A minibinder against an MmcQ/YjbR family protein

The target is an MmcQ/YjbR family DNA-binding protein from Alteromonadales.

Target sequence: MQKSAIIREQVLAYLAAKPGAQESFPFDTTTSVLKVGNKMFALLGYHNDSVMLNLKCPPDEVSWLCDTYSYITPGYHMNKKHWISIYFEWPDSPPDEYSLVHDLIDKSYHLIVSKLARATKEQVLKLQST

Starting binder sequence: MSFEEVAEKLTDEELEILIEGYKLYIRFLKGEKIEDEEFDDSSNKLAEVLKKHGIILSRYQGAYNYKGKIKVFEKLIETIEEVLEERRKR

Backbone model:
Amino acid sequence: MQKSAIIREQVLAYLAAKPGAQESFPFDTTTSVLKVGNKMFALLGYHNDSVMLNLKCPPDEVSWLCDTYSYITPGYHMNKKHWISIYFEWPDSPPDEYSLVHDLIDKSYHLIVSKLARATKEQVLKLQST
Amino acid sequence: MSFEEVAEKLTDEELEILIEGYKLYIRFLKGEKIEDEEFDDSSNKLAEVLKKHGIILSRYQGAYNYKGKIKVFEKLIETIEEVLEERRKR
Repeated sequence: MQKSAIIREQVLAYLAAKPGAQESFPFDTTTSVLKVGNKMFALLGYHNDSVMLNLKCPPDEVSWLCDTYSYITPGYHMNKKHWISIYFEWPDSPPDEYSLVHDLIDKSYHLIVSKLARATKEQVLKLQST
Repeated sequence: MSFEEVAEKLTDEELEILIEGYKLYIRFLKGEKIEDEEFDDSSNKLAEVLKKHGIILSRYQGAYNYKGKIKVFEKLIETIEEVLEERRKR
């Protein structure tokens, strides 16, 4: 419970920092929906008291991720061909440095941005400039 | 203010958006497949109605687990349907 709240806060901070990211709670107060250009790139909530993160994933990467990492499954609530679920459960949680989790978040975000309508995509890419 | 009193302030169209969004969320909680466009469209519409009217969902939610949430949202849908039904009696 206390550990899960810390994990959720850390993951949310990374999600919310993506340029143009908007957090909302369209359904309930424990399920964050992260959108860019009105399209979801992440859903962060709980499943069986564990933090659950849903991300969009290239279809050709879904099976090997699920085969390689015990804490990754095909998307529980979404199209299993294009979504994965990451569970932060003891003992099979992602490593604390979260380098893989951050990489998968970045891939989901960029995949969704790539699918945005031209005008919206240009606005978002402008926010990414350094 | 009760959820029924909040619902009475919404248009029929806005009430149908709430029903659609809450039915989708019940499917989500049950682990049913939801297509990306369906999720995006419904959650966008629902978020706009909630924002427009300043609706604070935490007042009407009392459950953390999925089973309890399903029961809560089923009751919210029932309340909305009662409001719509009463409007048809004019």

None of these binders has been made or assayed, so all structures and effects on binding are predictions.

1. The first mutant combines F39Y in helix 3 with Y66H in helix 4. In the starting design, the initial reference, Phe39 lies among target Phe27, Val33, Met40, Leu43 and Met78, while Tyr66 hydrogen-bonds to target His77 and the Tyr46 backbone. The pair is predicted to impair binding severely, and no reliable complex emerges. A hydroxyl may be costly in that nonpolar pocket, and histidine may fall short of tyrosine's partners.

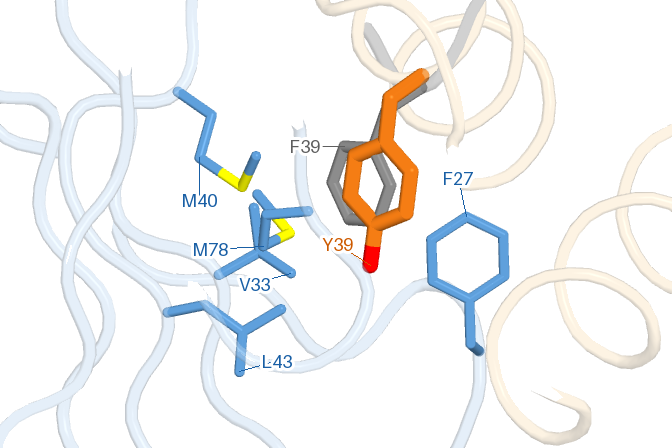
F39Y, with the old side chain in gray, the new in orange, and target Phe27, Val33, Met40, Leu43 and Met78 in blue. Dashes in these pictures mark polar contacts in a single prediction; the text goes by what most predictions agree on, which may be fewer bonds.

2. Y25I in helix 2 accompanies F73M in helix 4. Binder Tyr25 rests on target Phe27 and Asp28 and hydrogen-bonds to Asp28 and Thr31; binder Phe73 only grazes the first two. This mutant ranks far worse. Its placement is uncertain, but removing two rings probably leaves target Phe27 poorly covered.

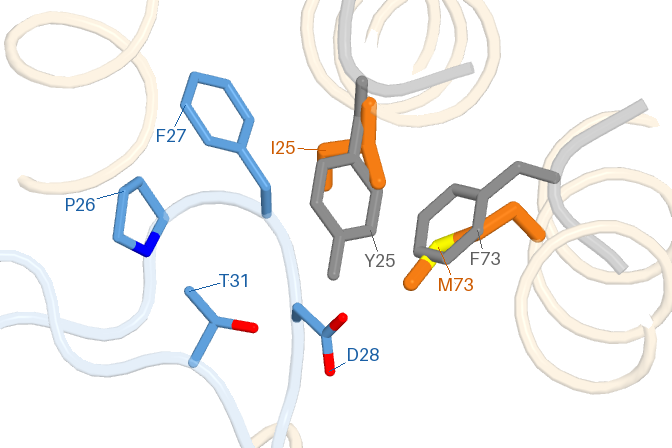
Y25I and F73M beside target Pro26, Phe27, Asp28 and Thr31.

3. Two loop positions change in K33H and A63V. Binder Lys33 lies against target Asn79, and binder Ala63 has no lasting contact. The calculation favors the mutant, which becomes the reference. His33 keeps the same partner, Val63 stays clear of the target, and binder Ile34 now meets target Met78. That added nonpolar contact may explain the gain, though neither change can be credited alone.

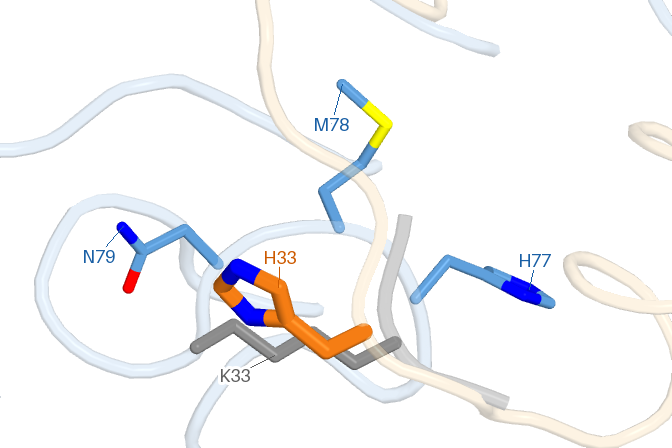
K33H near target His77, Met78 and Asn79.

4. F28A in helix 2 joins the loop changes G31P, Q61P and R90Q. Binder Phe28 contacts target Leu43 and His77, and binder Gln61 bonds to the backbone of target Phe27; Gly31 and Arg90 make little or no contact with the target. The result is far inferior by the score. Ala28 retains only a backbone hydrogen bond to target His77, and the other new residues find no steady partners. Lost nonpolar bulk and loops constrained by proline are both plausible causes.

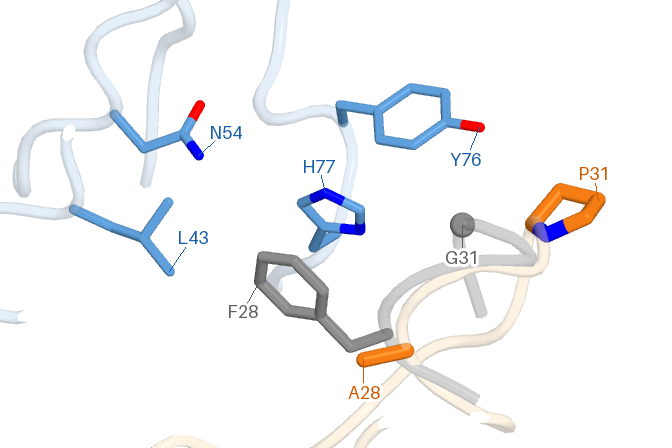
F28A and G31P with target Leu43, Asn54, Tyr76 and His77.

5. Y25F removes the helix 2 hydroxyl that bonds to target Asp28 and Thr31, while H33R replaces the loop residue touching target Asn79. The changes are predicted to be tolerated, ranking about level with the reference, which is retained. Phe25 still covers target Phe27 and Asp28, Arg33 only brushes target Asn79, and binder Phe39 gains contact with target Leu43. The ring at position 25 appears to matter more than its hydrogen bonds.

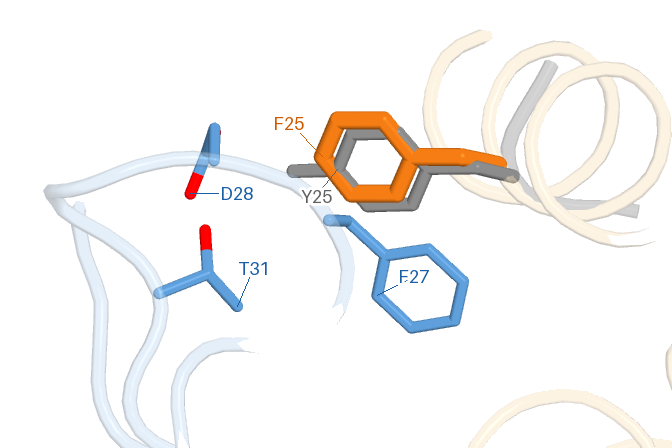
Y25F against target Phe27, Asp28 and Thr31.

6. I34R and L57F replace loop residues that rest on target Met78 and Phe27, respectively. The calculation strongly disfavors the pair. Arg34 has no stable partner, Phe57 merely skims target Phe25 and Asp28, and binder Tyr66 loses its hydrogen bond to target His77. A charged side chain probably suits the methionine surface poorly, although the two changes are not separated here.

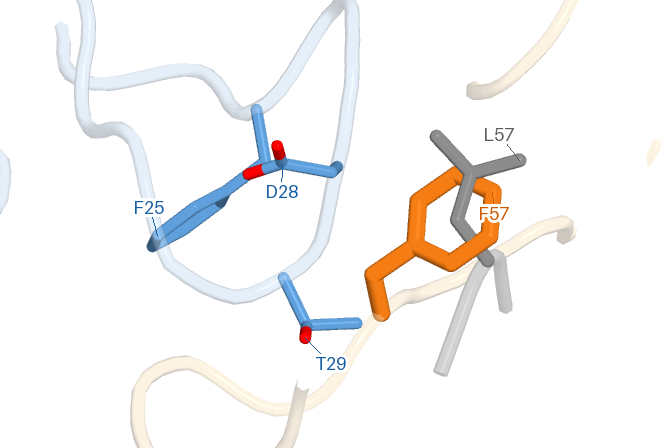
L57F near target Phe25, Asp28 and Thr29, with the old binder laid onto the new pose.

7. H33D alters the loop contact with target Asn79. Its companion, S43Y, replaces a helix 3 serine that sits against target Pro26 and Phe27 and hydrogen-bonds to Lys35. Predicted binding is greatly impaired, with no dependable pose. Tyrosine is likely too large for the serine's space, though the new negative charge may contribute.

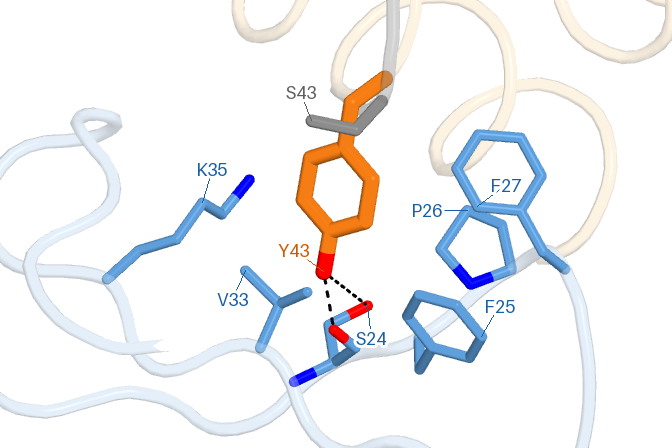
S43Y among target Ser24, Pro26, Phe27, Val33 and Lys35.

8. This mutant carries E32L, D36L, Q61D and K69R. In helix 3, Asp36 forms a salt bridge with target Lys56 and a hydrogen bond with Trp83; in helix 4, Lys69 engages target Asp28 and Thr30. Of the binder's loop residues, Glu32 grazes target Met78 and Gln61 contacts target Phe27 and Asp28. The combination ranks much worse. Arg69 preserves its salt bridge, but Leu36 only leans on target Trp83, and both loop contacts are faint. The loss of several polar bonds probably accounts for the decline.

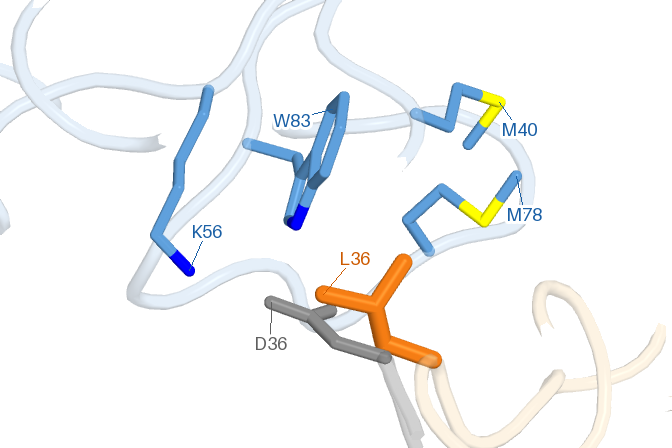
D36L beside target Met40, Lys56, Met78 and Trp83.

9. F28L, E35W, D36Y and Y66R are made together. Binder Phe28 and Tyr66 both contact target His77, binder Asp36 pairs with target Lys56, and the binder's loop residue Glu35 lightly touches target Met78 and Asn79. The set is predicted to be highly damaging. Without a trustworthy complex the cause is unclear, though tyrosine cannot replace the charge of Asp36.

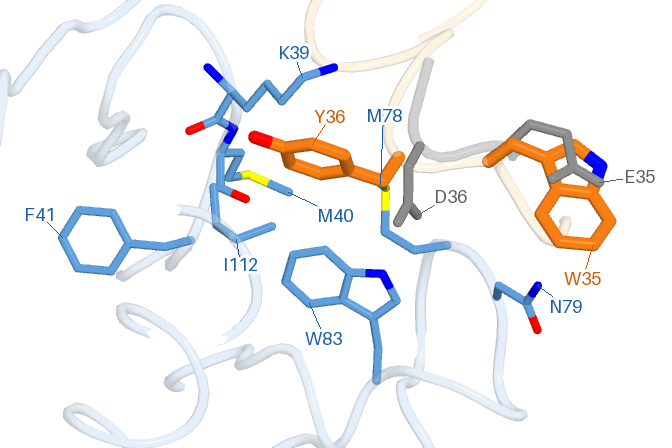
D36Y and E35W near target Met40, Met78, Asn79 and Trp83, with the mutant laid onto the reference pose.

10. The loop changes I34L and E35M come with D40E in helix 3 and F73W in helix 4. Ile34 and, faintly, Glu35 touch target Met78. Binder Asp40 contacts target Lys35, Lys39 and the Met40 backbone, and binder Phe73 meets target Phe27. By the score the mutant is greatly inferior, and it cannot be placed with confidence. Three changes conserve chemical character, so shape and reach may be at issue.

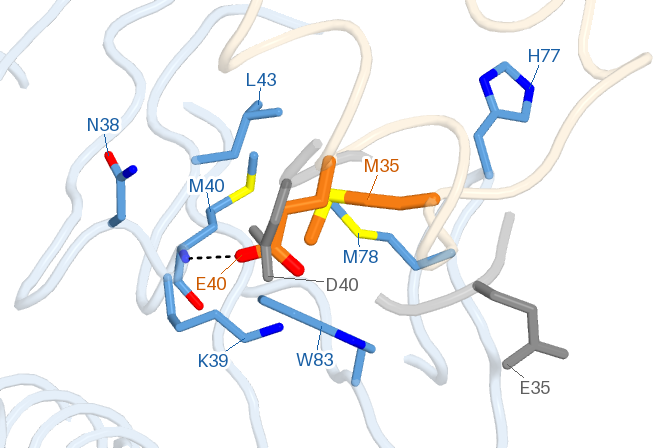
D40E and E35M with target Lys39, Met40, Met78 and Trp83.

11. F39W and D40E enlarge neighbors in helix 3, one seated among target Phe27, Val33, Met40 and Met78, the other bonded to the Met40 backbone. This pair is heavily disfavored by the calculation and yields no credible pose. Tryptophan may overfill the pocket, and glutamate's extra methylene may carry the carboxylate past its partner.

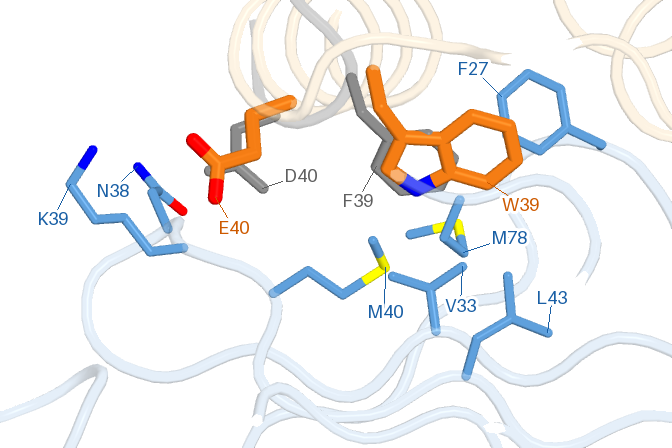
F39W and D40E against target Phe27, Val33, Lys39, Met40 and Met78.

12. E35V changes a loop residue at the edge of target Met78 and Asn79, and D36G removes the helix 3 side chain bonded to target Lys56 and Trp83. The mutant ranks far below the reference. Val35 makes no persistent contact, Gly36 scarcely reaches target Met78, and binder Ile34 loses its hold there. As with D36L, the missing carboxylate is a likely cause; glycine may also loosen the helix.

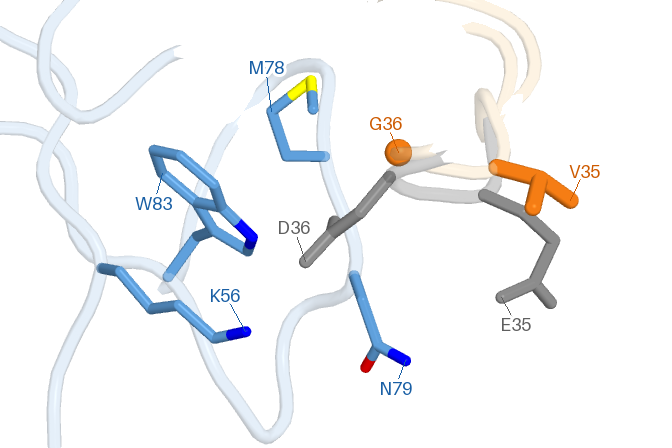
D36G and E35V near target Lys56, Met78, Asn79 and Trp83.

13. I34K and D40W replace the loop isoleucine on target Met78 and the helix 3 aspartate beside target Lys35, Lys39 and Met40. A large impairment of binding is predicted, and the arrangement of the complex is unresolved. Lysine would bring charge to a nonpolar contact, while tryptophan's side chain cannot accept a backbone hydrogen bond as aspartate does.

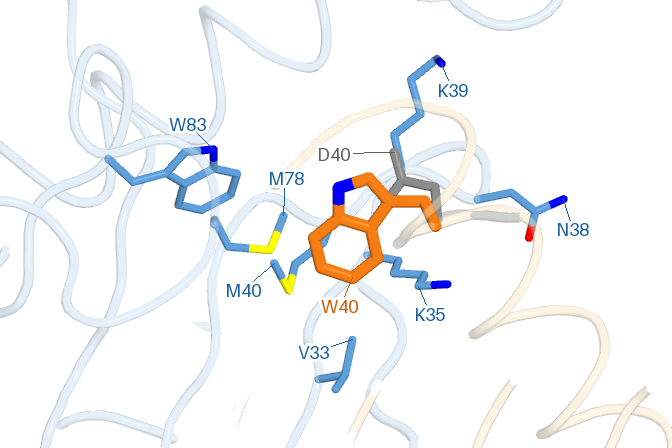
D40W near target Lys35, Asn38, Lys39 and Met40, with the mutant laid onto the reference pose.

14. G31W and I34Y put aromatic rings in the loop after helix 2, where Gly31 skirts target Tyr76 and His77, and binder Ile34 meets target Met78. The calculation disfavors this mutant by a wide margin. No convincing pose results, perhaps because the loop lacks room for the rings or needs glycine's flexibility.

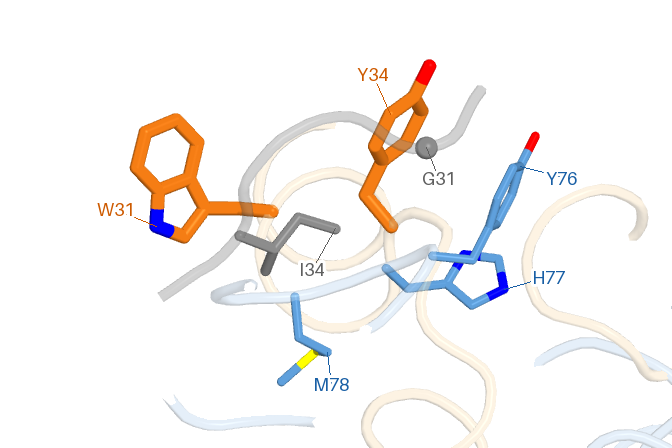
I34Y and G31W by target Tyr76, His77 and Met78, with the mutant laid onto the reference pose.

15. F28M in helix 2 and A47L in helix 3 join the loop changes H33Y and L57F. Binder Phe28 lies on target Leu43 and His77, and binder Ala47 hardly reaches target Pro26; the two loop residues touch target Asn79 and Phe27, respectively. The combination is predicted to improve binding and becomes the reference. Met28 spans target Phe27 and His77, keeping its backbone hydrogen bond, while Leu47 covers target Ser24 and Pro26. Binder Tyr33 and Phe57 make only glancing contacts. The new packing from the helices plausibly supplies the gain, though no change is isolated. L57F can evidently be accommodated, which shifts suspicion in mutant 6 toward I34R.

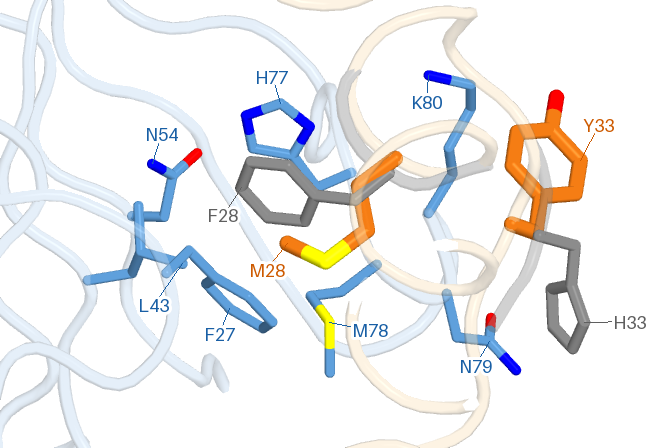
F28M and H33Y with target Phe27, Leu43, His77, Met78 and Asn79.

16. L29F in helix 2 is combined with F57Q, S58A and Y60R in the loop after helix 3. All four old residues are peripheral, Leu29 near target Tyr76 and His77 and the others near target Thr29 or Thr30. The mutant is much inferior by the score. Gln57 gains packing and a hydrogen bond at target Pro26, but binder Met28 leaves target Phe27, binder Phe39 leaves target Leu43, and binder Tyr66 loses its bond to target Tyr46. Gains at the rim apparently fail to repay these losses.

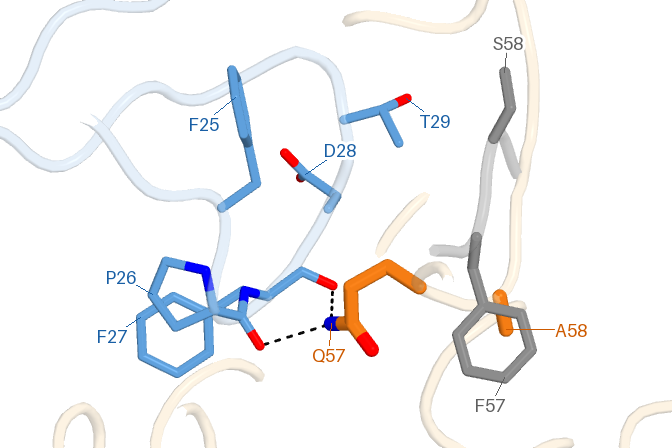
F57Q and S58A along target Phe25, Pro26, Phe27, Asp28 and Thr29.

17. L29A shortens a helix 2 residue bordering target Tyr76 and His77, and I34E adds charge at a loop position that now only brushes target His77, Met78 and Asn79. The pair is predicted to be severely damaging and gives no reliable complex. Such light contacts do not explain the result; the two nonpolar residues may support the binder's own fold.

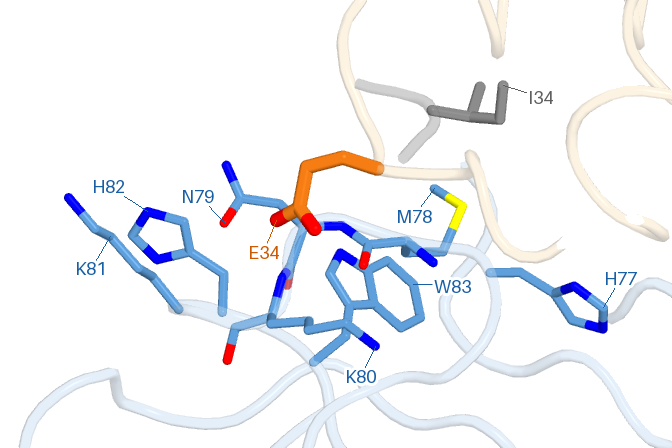
I34E near target His77, Met78, Asn79 and Lys80, with the mutant laid onto the reference pose.

18. Y25H, I34N, D36Y and Y66M span three helices and a loop. Binder Tyr25 bonds to target Asp28 and Thr31, binder Asp36 to target Lys56 and Trp83, and binder Tyr66 to target Tyr46 and His77; binder Ile34 lies near target Met78. The mutant ranks far worse, with no well-defined pose. Disturbing three polar anchors at once is a likely reason, but their shares are unknown.

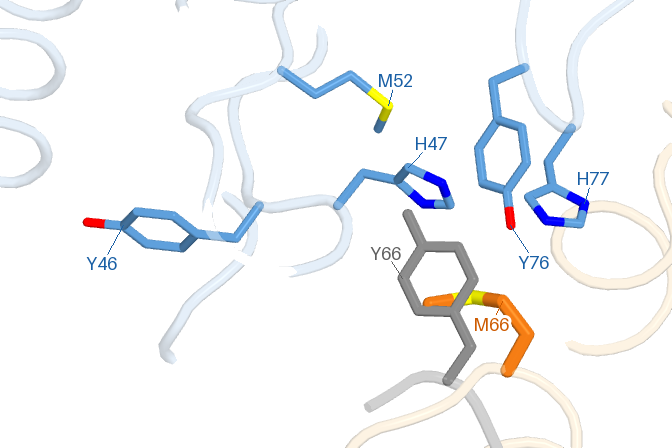
Y66M beside target Tyr46, His47, Met52, Tyr76 and His77.

19. E32I changes a loop residue grazing target His77, and L50V shortens a helix 3 residue resting on target Pro26. Predicted binding is essentially unchanged, and the reference stands. Ile32 remains marginal, Val50 only skims target Phe25 and Pro26, and binder Phe73 loses its packing with target Phe27. These outer contacts seem to allow some latitude.

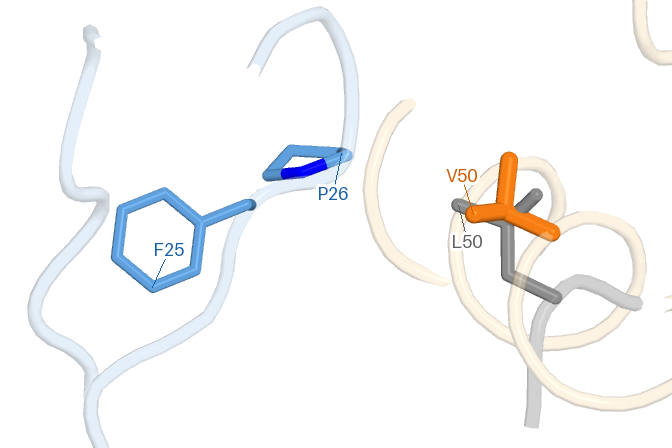
L50V next to target Phe25 and Pro26.

The best design is mutant 15, which ranks far better than the start and has a confidently predicted interface. It differs from the starting binder by F28M, K33Y (by way of histidine), A47L, L57F and A63V.

Final binder sequence: MSFEEVAEKLTDEELEILIEGYKLYIRMLKGEYIEDEEFDDSSNKLLEVLKKHGIIFSRYQGVYNYKGKIKVFEKLIETIEEVLEERRKR

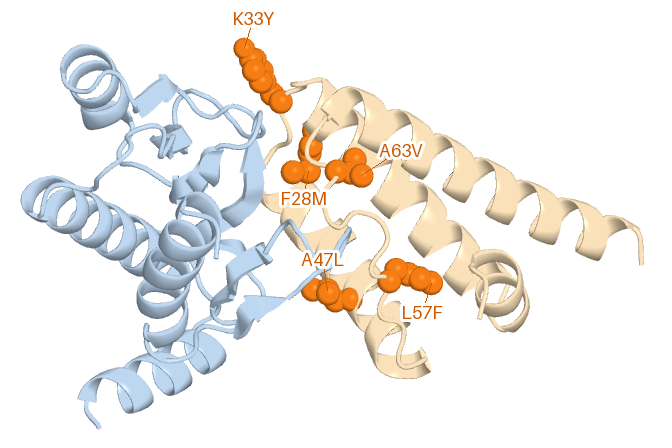
The final complex, with the target in pale blue, the binder in pale orange, and side chains that differ from the start as orange spheres.

The predictions favor a closely fitted nonpolar surface around target Pro26 and Phe27 and in the adjoining pocket of Val33, Met40, Leu43 and Met78. On the binder, this means phenylalanine at 39, tyrosine or phenylalanine at 25, and a substantial nonpolar residue such as methionine at 28. Leucines at 46, 47 and 50 cover the target proline, with valine apparently tolerated at 50.

Around this center, the favored designs keep their polar anchors. Binder Asp36 pairs with target Lys56 and Trp83, and binder Asp40 with the backbone of target Met40. The binder's compact Ser43 and Asn44 bond to target Lys35, its Tyr66 bridges target Tyr46 and His77, and its Lys69 complements target Asp28.

The calculations argue against extra bulk at binder positions 39, 40 and 43, loss of the carboxylate at 36, replacement of Tyr66, and charge at 34, where isoleucine is best retained. Because every mutant carries several changes, these preferences are inferences from combinations. Together they favor adding nonpolar contact while preserving the central pocket and the polar bonds around it.